A minibinder against the DUF296 domain-containing protein of Fervidicoccus

The starting design was a 65-residue minibinder that laid a short strand and two helices against its target, a DUF296 domain-containing protein from Fervidicoccus.

Target sequence: MSSATSMKVIKIPEGSIFPHELEKKIIELGLKGGLIVGIGGFESLELGILNPKTREYVVNTYKSTENLNLEGVSIIGNYFLRSDGKVATHIHISIAVDERTVVGGHLIRGKVRPFLELFLIEVGEDVRKAFSHRDVIK

Starting binder sequence: MIEFDNPEIDQLIAQILAAQQEVAALSRDPGGNPERKRAVLRRIDELAQRLLRAGRRELERHEQH

Modelled complex:
Amino acid sequence: MSSATSMKVIKIPEGSIFPHELEKKIIELGLKGGLIVGIGGFESLELGILNPKTREYVVNTYKSTENLNLEGVSIIGNYFLRSDGKVATHIHISIAVDERTVVGGHLIRGKVRPFLELFLIEVGEDVRKAFSHRDVIK
Amino acid sequence: MIEFDNPEIDQLIAQILAAQQEVAALSRDPGGNPERKRAVLRRIDELAQRLLRAGRRELERHEQH
């Protein structure tokens, strides 16, 4: 038996704080859990990346210049509605910093420019169960 | 939300979710395996690009109706 796949394309506007604006949209749409797949750009971006030598996560900040925007080559993650009603997101972003260099990491926070185009693909409560370590215990 | 029935998209969703679970497990492993984690992240990126293209085709078909 096949079930219908459900999706929505949303646009996150310039100046928005990501993922905060996405979390608001997920609540507004009444979604339970799914995939985030998208592209877009950033004025600034904070990414967490593991330093393999020290085994510590380091936050790297990337800022655009007047001549070069931070282009999100891929924005990929998942979301789910936690048991306490808040949204959990876990998003990895790859960005082009020049024509030959792509950097990436866990999204901490970003300021959007000129916008993000995101597919939200609703799967359901199985996502919360699959990533229960990010849910509220009890 | 737009509902549709597309086995290619369903397969891509399942593959991406499984890969994301593997990344989560690798991230929690104290022993680490950064080479494997990088490879799985690269595969997720490839699958996501295919999903974006397939999803856009579905949206175009929906708008034509």

The binder's strand paired with the target's backbone at Thr5 and Met7. Its first helix crossed target Leu35 and Ile121 and ran on toward a target helix bearing Phe131 and His133. Its second helix lay over the target's strands, covering Ile76, Val37 and Phe119. Every structure described here, like every gain, loss or lack of change, was computed rather than measured.

The first trial made R56I in the second helix, where the arginine formed a salt bridge with target Glu117 and rested on Phe119. Predicted affinity was lower than for the starting design, which remained the current lead. The variant could not be placed reliably, but isoleucine cannot pair with a carboxylate, so the missing charge was a plausible cause.

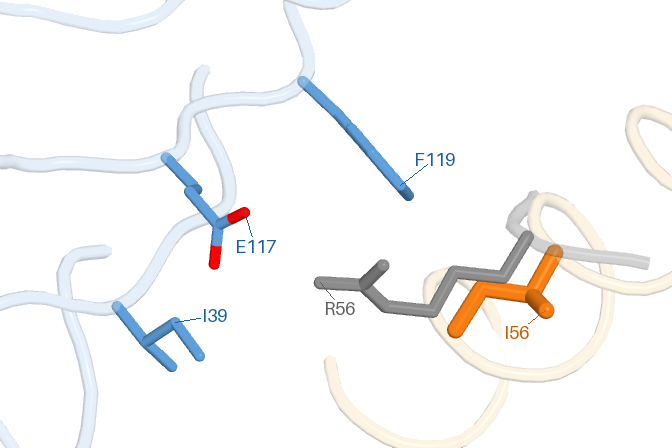
R56I beside target Ile39, Glu117 and Phe119, with the old side chain in gray, the new one in orange and target residues in blue. In every panel, a dashed line is a polar contact in that particular model; the description keeps to bonds found in a majority of the models.

Farther along that helix, L59Y replaced a leucine lying against target Met7, Val9 and Phe119. Predicted affinity rose sharply, and the variant became the current lead. Tyrosine touched the same three residues, while target Val37 exchanged contact with binder Ala48 for binder Leu51. The broader ring may have fitted this nonpolar patch better, although the contacts alone did not explain so large a gain.

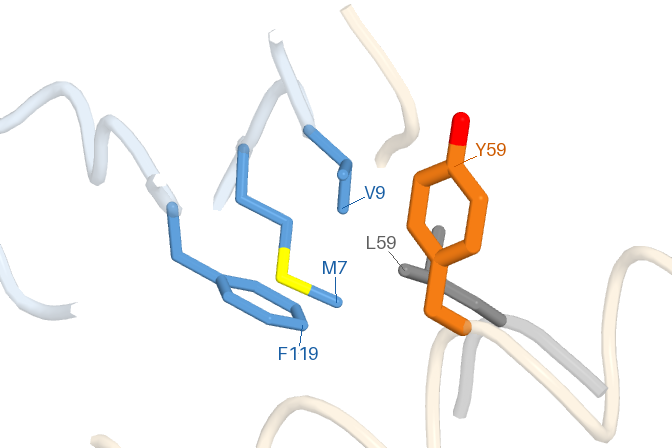
L59Y with target Met7, Val9 and Phe119.

In the first helix, Q21I altered a glutamine that touched target Ala130 and Phe131 and hydrogen-bonded to the backbone of the former. The result was a predicted loss. Isoleucine kept both neighbors but had no side-chain amide to make the bond, which probably accounted for the decline.

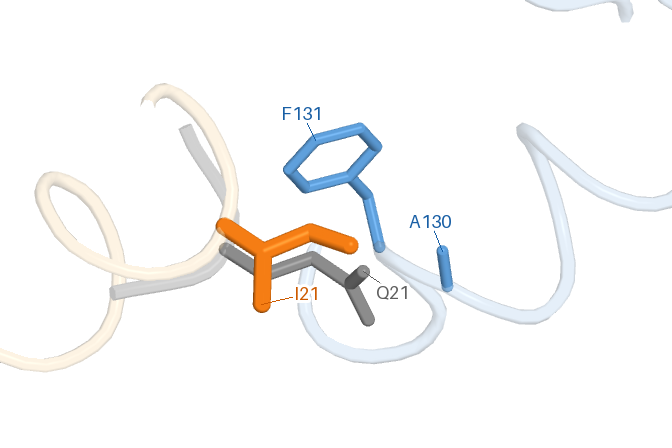
Q21I with target Ala130 and Phe131.

The substitution I44S put serine in the second helix, where isoleucine had leaned on target Ile76. By the model, this design was much less likely to bind. Serine scarcely reached its neighbor, suggesting that a small polar group could not cover this hydrophobic spot.

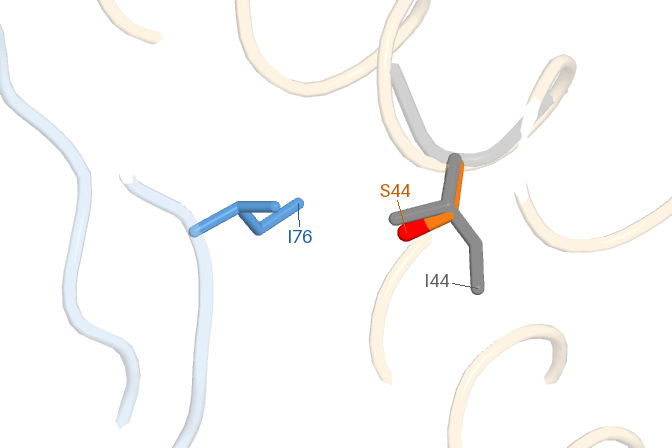
I44S with target Ile76.

On the binder's strand, F4V replaced a phenylalanine that shared a backbone hydrogen bond with target Thr5 and lay along Thr5, Ser6 and Met7. Predicted affinity fell. Valine preserved the bond but gave up the packing, and several helix contacts shifted. The ring apparently supplied something that strand pairing alone did not.

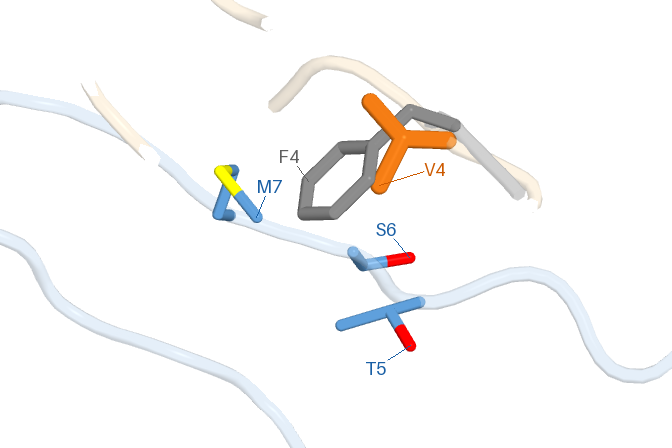
F4V with target Thr5, Ser6 and Met7.

The next trial, Q21L, returned to the glutamine that bonded to the backbone of target Ala130 and touched Phe131. There was a large predicted loss. Leucine met both residues without the hydrogen bond, and binder Gln20, Arg56 and Tyr59 each lost some packing. Both nonpolar replacements thus pointed to the value of the amide, and the wider disturbance may have made leucine the costlier one.

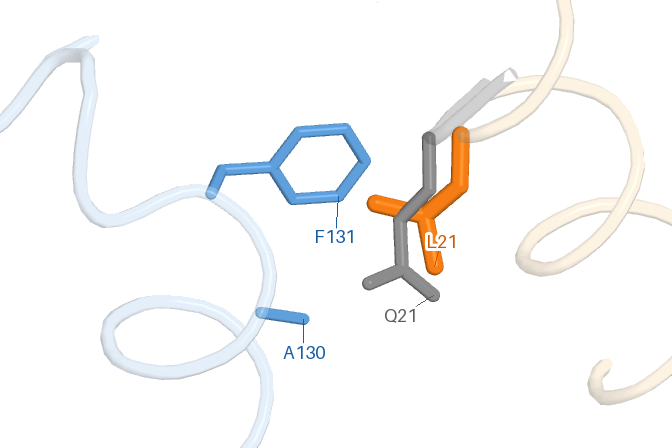
Q21L with target Ala130 and Phe131.

At the binder's amino terminus, M1F changed a methionine nestled among target Ser6, Met7, Lys8, Leu31 and Glu122. Predicted affinity was lower. Phenylalanine traded target Glu122 for Leu29, while binder Phe4 parted from target Ser6 and binder Leu51 from target Val37. A flexible chain perhaps suited this site better than a rigid ring.

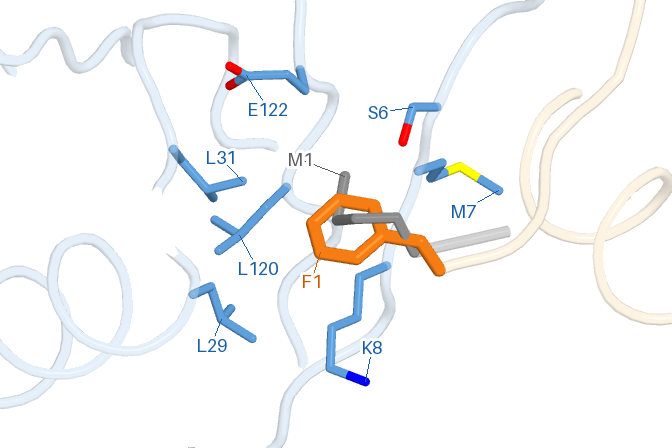
M1F with target Ser6, Met7, Lys8, Leu29, Leu31, Leu120 and Glu122.

In the second helix, D45A shortened an aspartate that hydrogen-bonded to target Ser74. The model made this variant less likely to bind. Alanine only grazed target Ile76, which seemed poor compensation for leaving the serine hydroxyl without its binder partner.

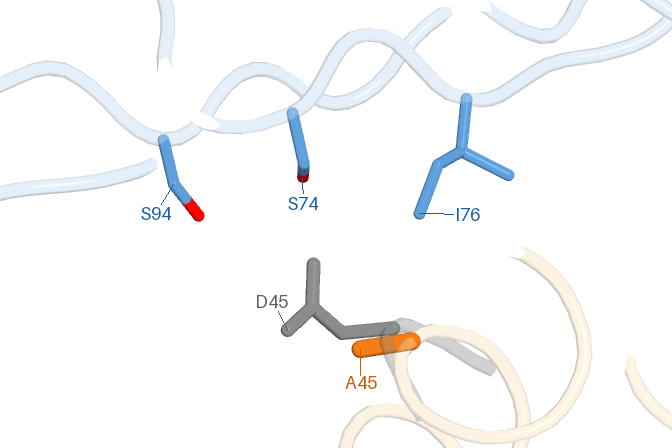
D45A with target Ser74, Ile76 and Ser94.

With I44L, the isoleucine resting on target Ile76 was exchanged for its isomer. Predicted affinity was higher, and the substitution joined L59Y in the current lead. Leucine kept that contact, binder Asp45 gained a hydrogen bond to target Ser94, and binder Leu52 reached target Gly38, although some packing on target Ala130 and Phe119 was lost. Leucine branches farther from the backbone and generally suits helices better, so it may have let this helix settle more favorably.

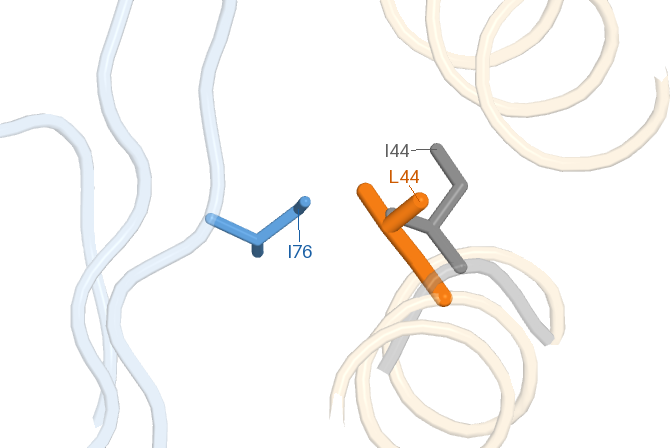
I44L with target Ile76.

The substitution L17V trimmed a first-helix leucine in contact with target Leu35. Predicted affinity fell steeply. Valine touched target Phe131 instead, and packing elsewhere on target His133 and Gly38 disappeared. The shorter side chain was probably unable to span the gap to target Leu35.

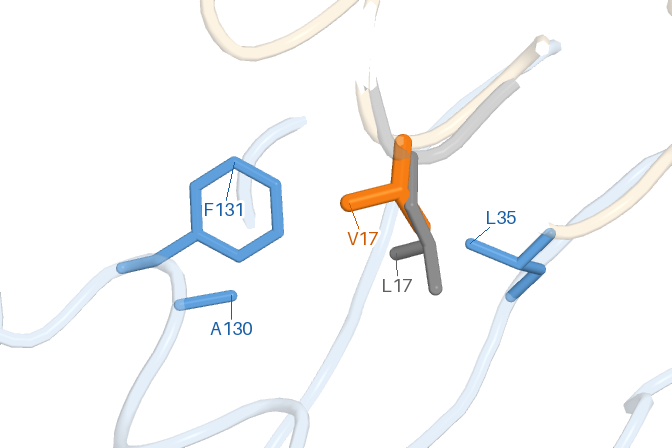
L17V with target Leu35, Ala130 and Phe131.

In the second helix, L52F enlarged a leucine covering target Val37, Gly38 and Phe119. Predicted affinity was essentially unchanged, and leucine was retained. The ring added target Ile39 and Glu117 to those neighbors, but binder Gln49 lost its hydrogen bond to the backbone of target Val73. The two effects may have offset each other.

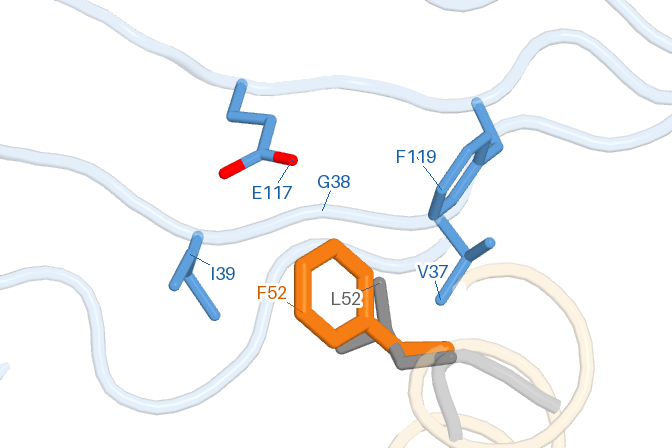
L52F with target Val37, Gly38, Ile39, Glu117 and Phe119.

The trial of I13V shortened a first-helix isoleucine that sat against target Leu35 and Ile121. It brought neither a clear predicted gain nor a loss, so the current lead stood. Valine kept only target Leu35, and binder Arg28 lost a hydrogen bond to target His133. Neither missing contact appeared essential here.

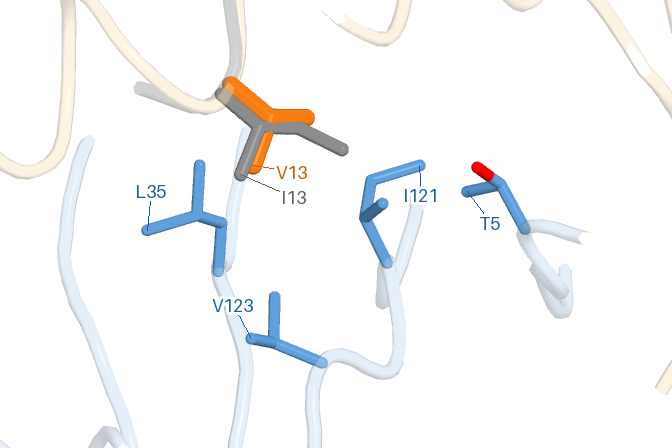
I13V with target Thr5, Leu35, Ile121 and Val123.

Near the end of the second helix, E58N replaced a glutamate lying against target Met7. Predicted affinity was far lower, and no dependable arrangement of the complex emerged. That contact alone hardly explained the size of the loss. Asparagine's shorter reach, lack of charge and weaker preference for helices could all have contributed.

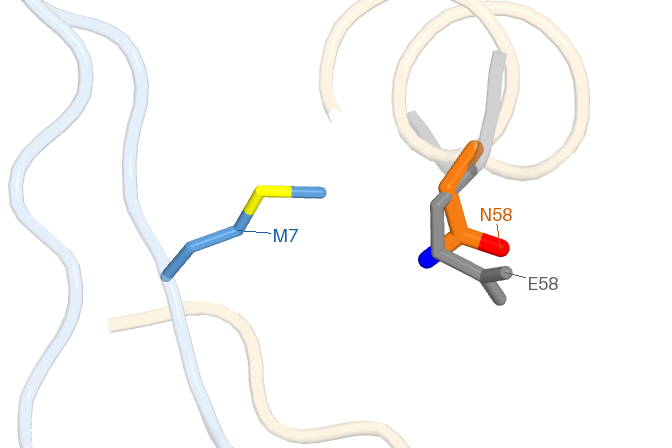
E58N, overlaid on the earlier design's pose, with target Met7.

The substitution A48Y introduced tyrosine midway along the second helix, where alanine touched target Ile76. The variant was much less likely to bind, by the model, and its position on the target was uncertain. The helix probably approached the target too closely here to accommodate a large ring.

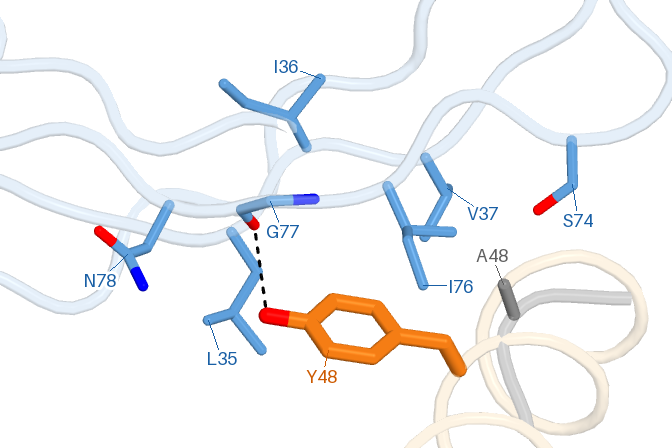
A48Y with target Leu35, Ile36, Val37, Ser74, Ile76, Gly77 and Asn78.

One turn away, L44K placed lysine where leucine met target Ile76. A large predicted loss followed, and the model settled on no trustworthy binding geometry. Burying a charge against a hydrocarbon side chain is generally costly. Together with the serine and isoleucine results, this suggested a need for nonpolar bulk, best met by leucine among the residues tried.

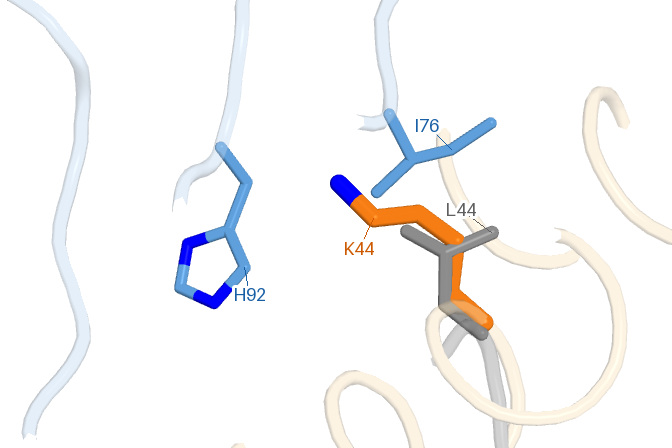
L44K, overlaid on the earlier design's pose, with target Ile76.

In the first helix, A24S added a hydroxyl to an alanine that only brushed target His133. Predicted affinity stayed about level, and the substitution was not carried forward. Serine hydrogen-bonded to that histidine, but the bond may merely have repaid the cost of displacing water from both groups.

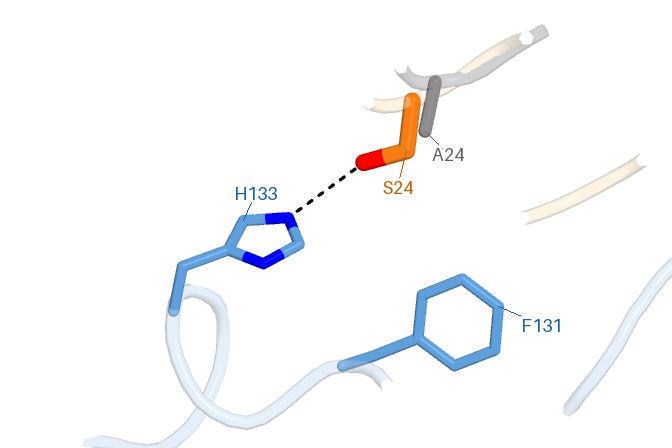
A24S with target Phe131 and His133.

The trial of L51F changed a second-helix leucine touching target Val37 and Ile121. Predicted affinity fell. Phenylalanine kept both and reached target Phe119, while binder Tyr59 gained target Lys8 and binder Gln20 lost its packing against target Asn78. The contacts gave no clear explanation, though the extra bulk may have nudged the helices from their better fit.

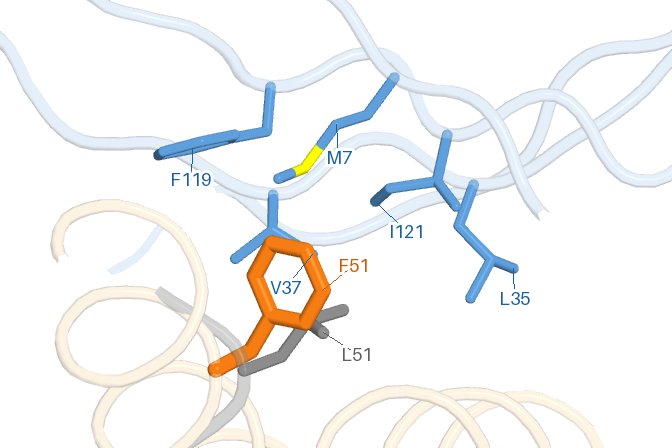
L51F with target Met7, Leu35, Val37, Phe119 and Ile121.

On the strand, E3K reversed the charge of a glutamate in glancing contact with target Ala4, Thr5 and Ser6. Predicted affinity hardly moved, and the current lead was kept. Lysine skimmed the same uncharged residues, which presumably had little preference for either charge.

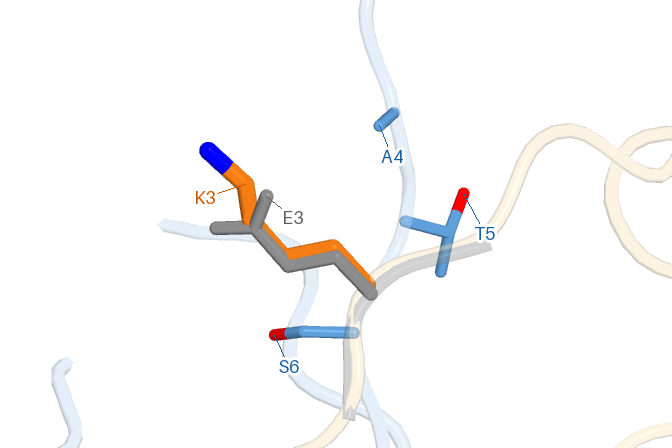
E3K with target Ala4, Thr5 and Ser6.

The substitution A24D placed aspartate at the first-helix alanine that just reached target His133. It gave a predicted gain and entered the current lead. Aspartate hydrogen-bonded to target His90 and His133, lay against Phe131 and His133, and formed a salt bridge with target Arg134. Binder Leu17 also gained target Phe131, while binder Leu52 lost target Gly38. The carboxylate probably did more than serine's hydroxyl because it could engage several polar partners and complement a positive charge.

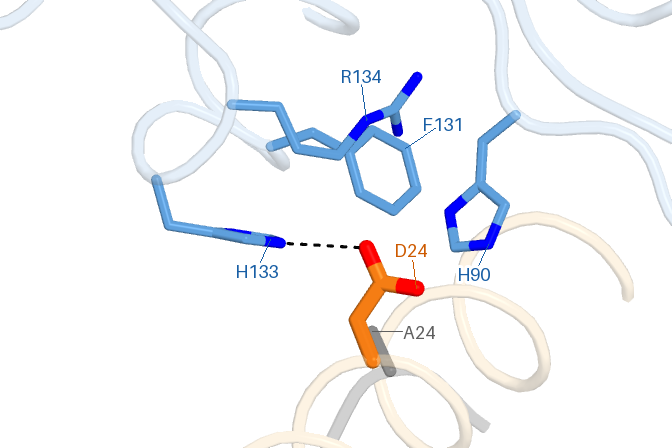
A24D with target His90, Phe131, His133 and Arg134.

The best design overall combined L59Y, I44L and A24D. Its predicted affinity was far higher than that of the starting design, and its interface was modelled with confidence.

Final binder sequence: MIEFDNPEIDQLIAQILAAQQEVDALSRDPGGNPERKRAVLRRLDELAQRLLRAGRREYERHEQH

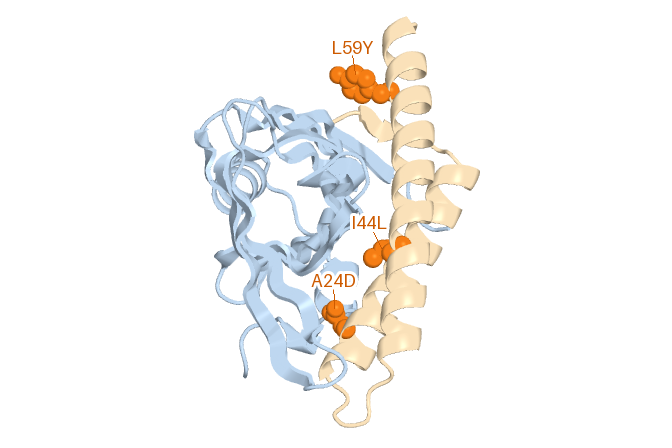
The whole final complex, with the target in pale blue, the binder in pale orange and the side chains introduced by A24D, I44L and L59Y as orange spheres.

The predictions favored a binder that covered the target's strands with closely sized hydrophobic side chains. These were binder Leu17 on target Leu35, binder Leu44 and the small Ala48 on target Ile76, and binder Leu51 on target Val37. Near the target's first strand, they favored aromatic rings at binder positions 4 and 59, methionine at 1 and glutamate at 58. Binder positions 3, 13 and 52 each tolerated the one alternative tried.

Around that core, the predictions favored matched polar groups: binder Gln21 for the backbone of target Ala130, binder Asp24 for target His90, His133 and Arg134, binder Asp45 for target Ser74 and Ser94, and binder Arg56 for target Glu117. The binder changes to avoid, by the model, were nonpolar replacements at 21, 45 and 56, shorter side chains at 4, 17 and 58, a small polar or charged residue at 44, and aromatic bulk at 1, 51 and especially 48.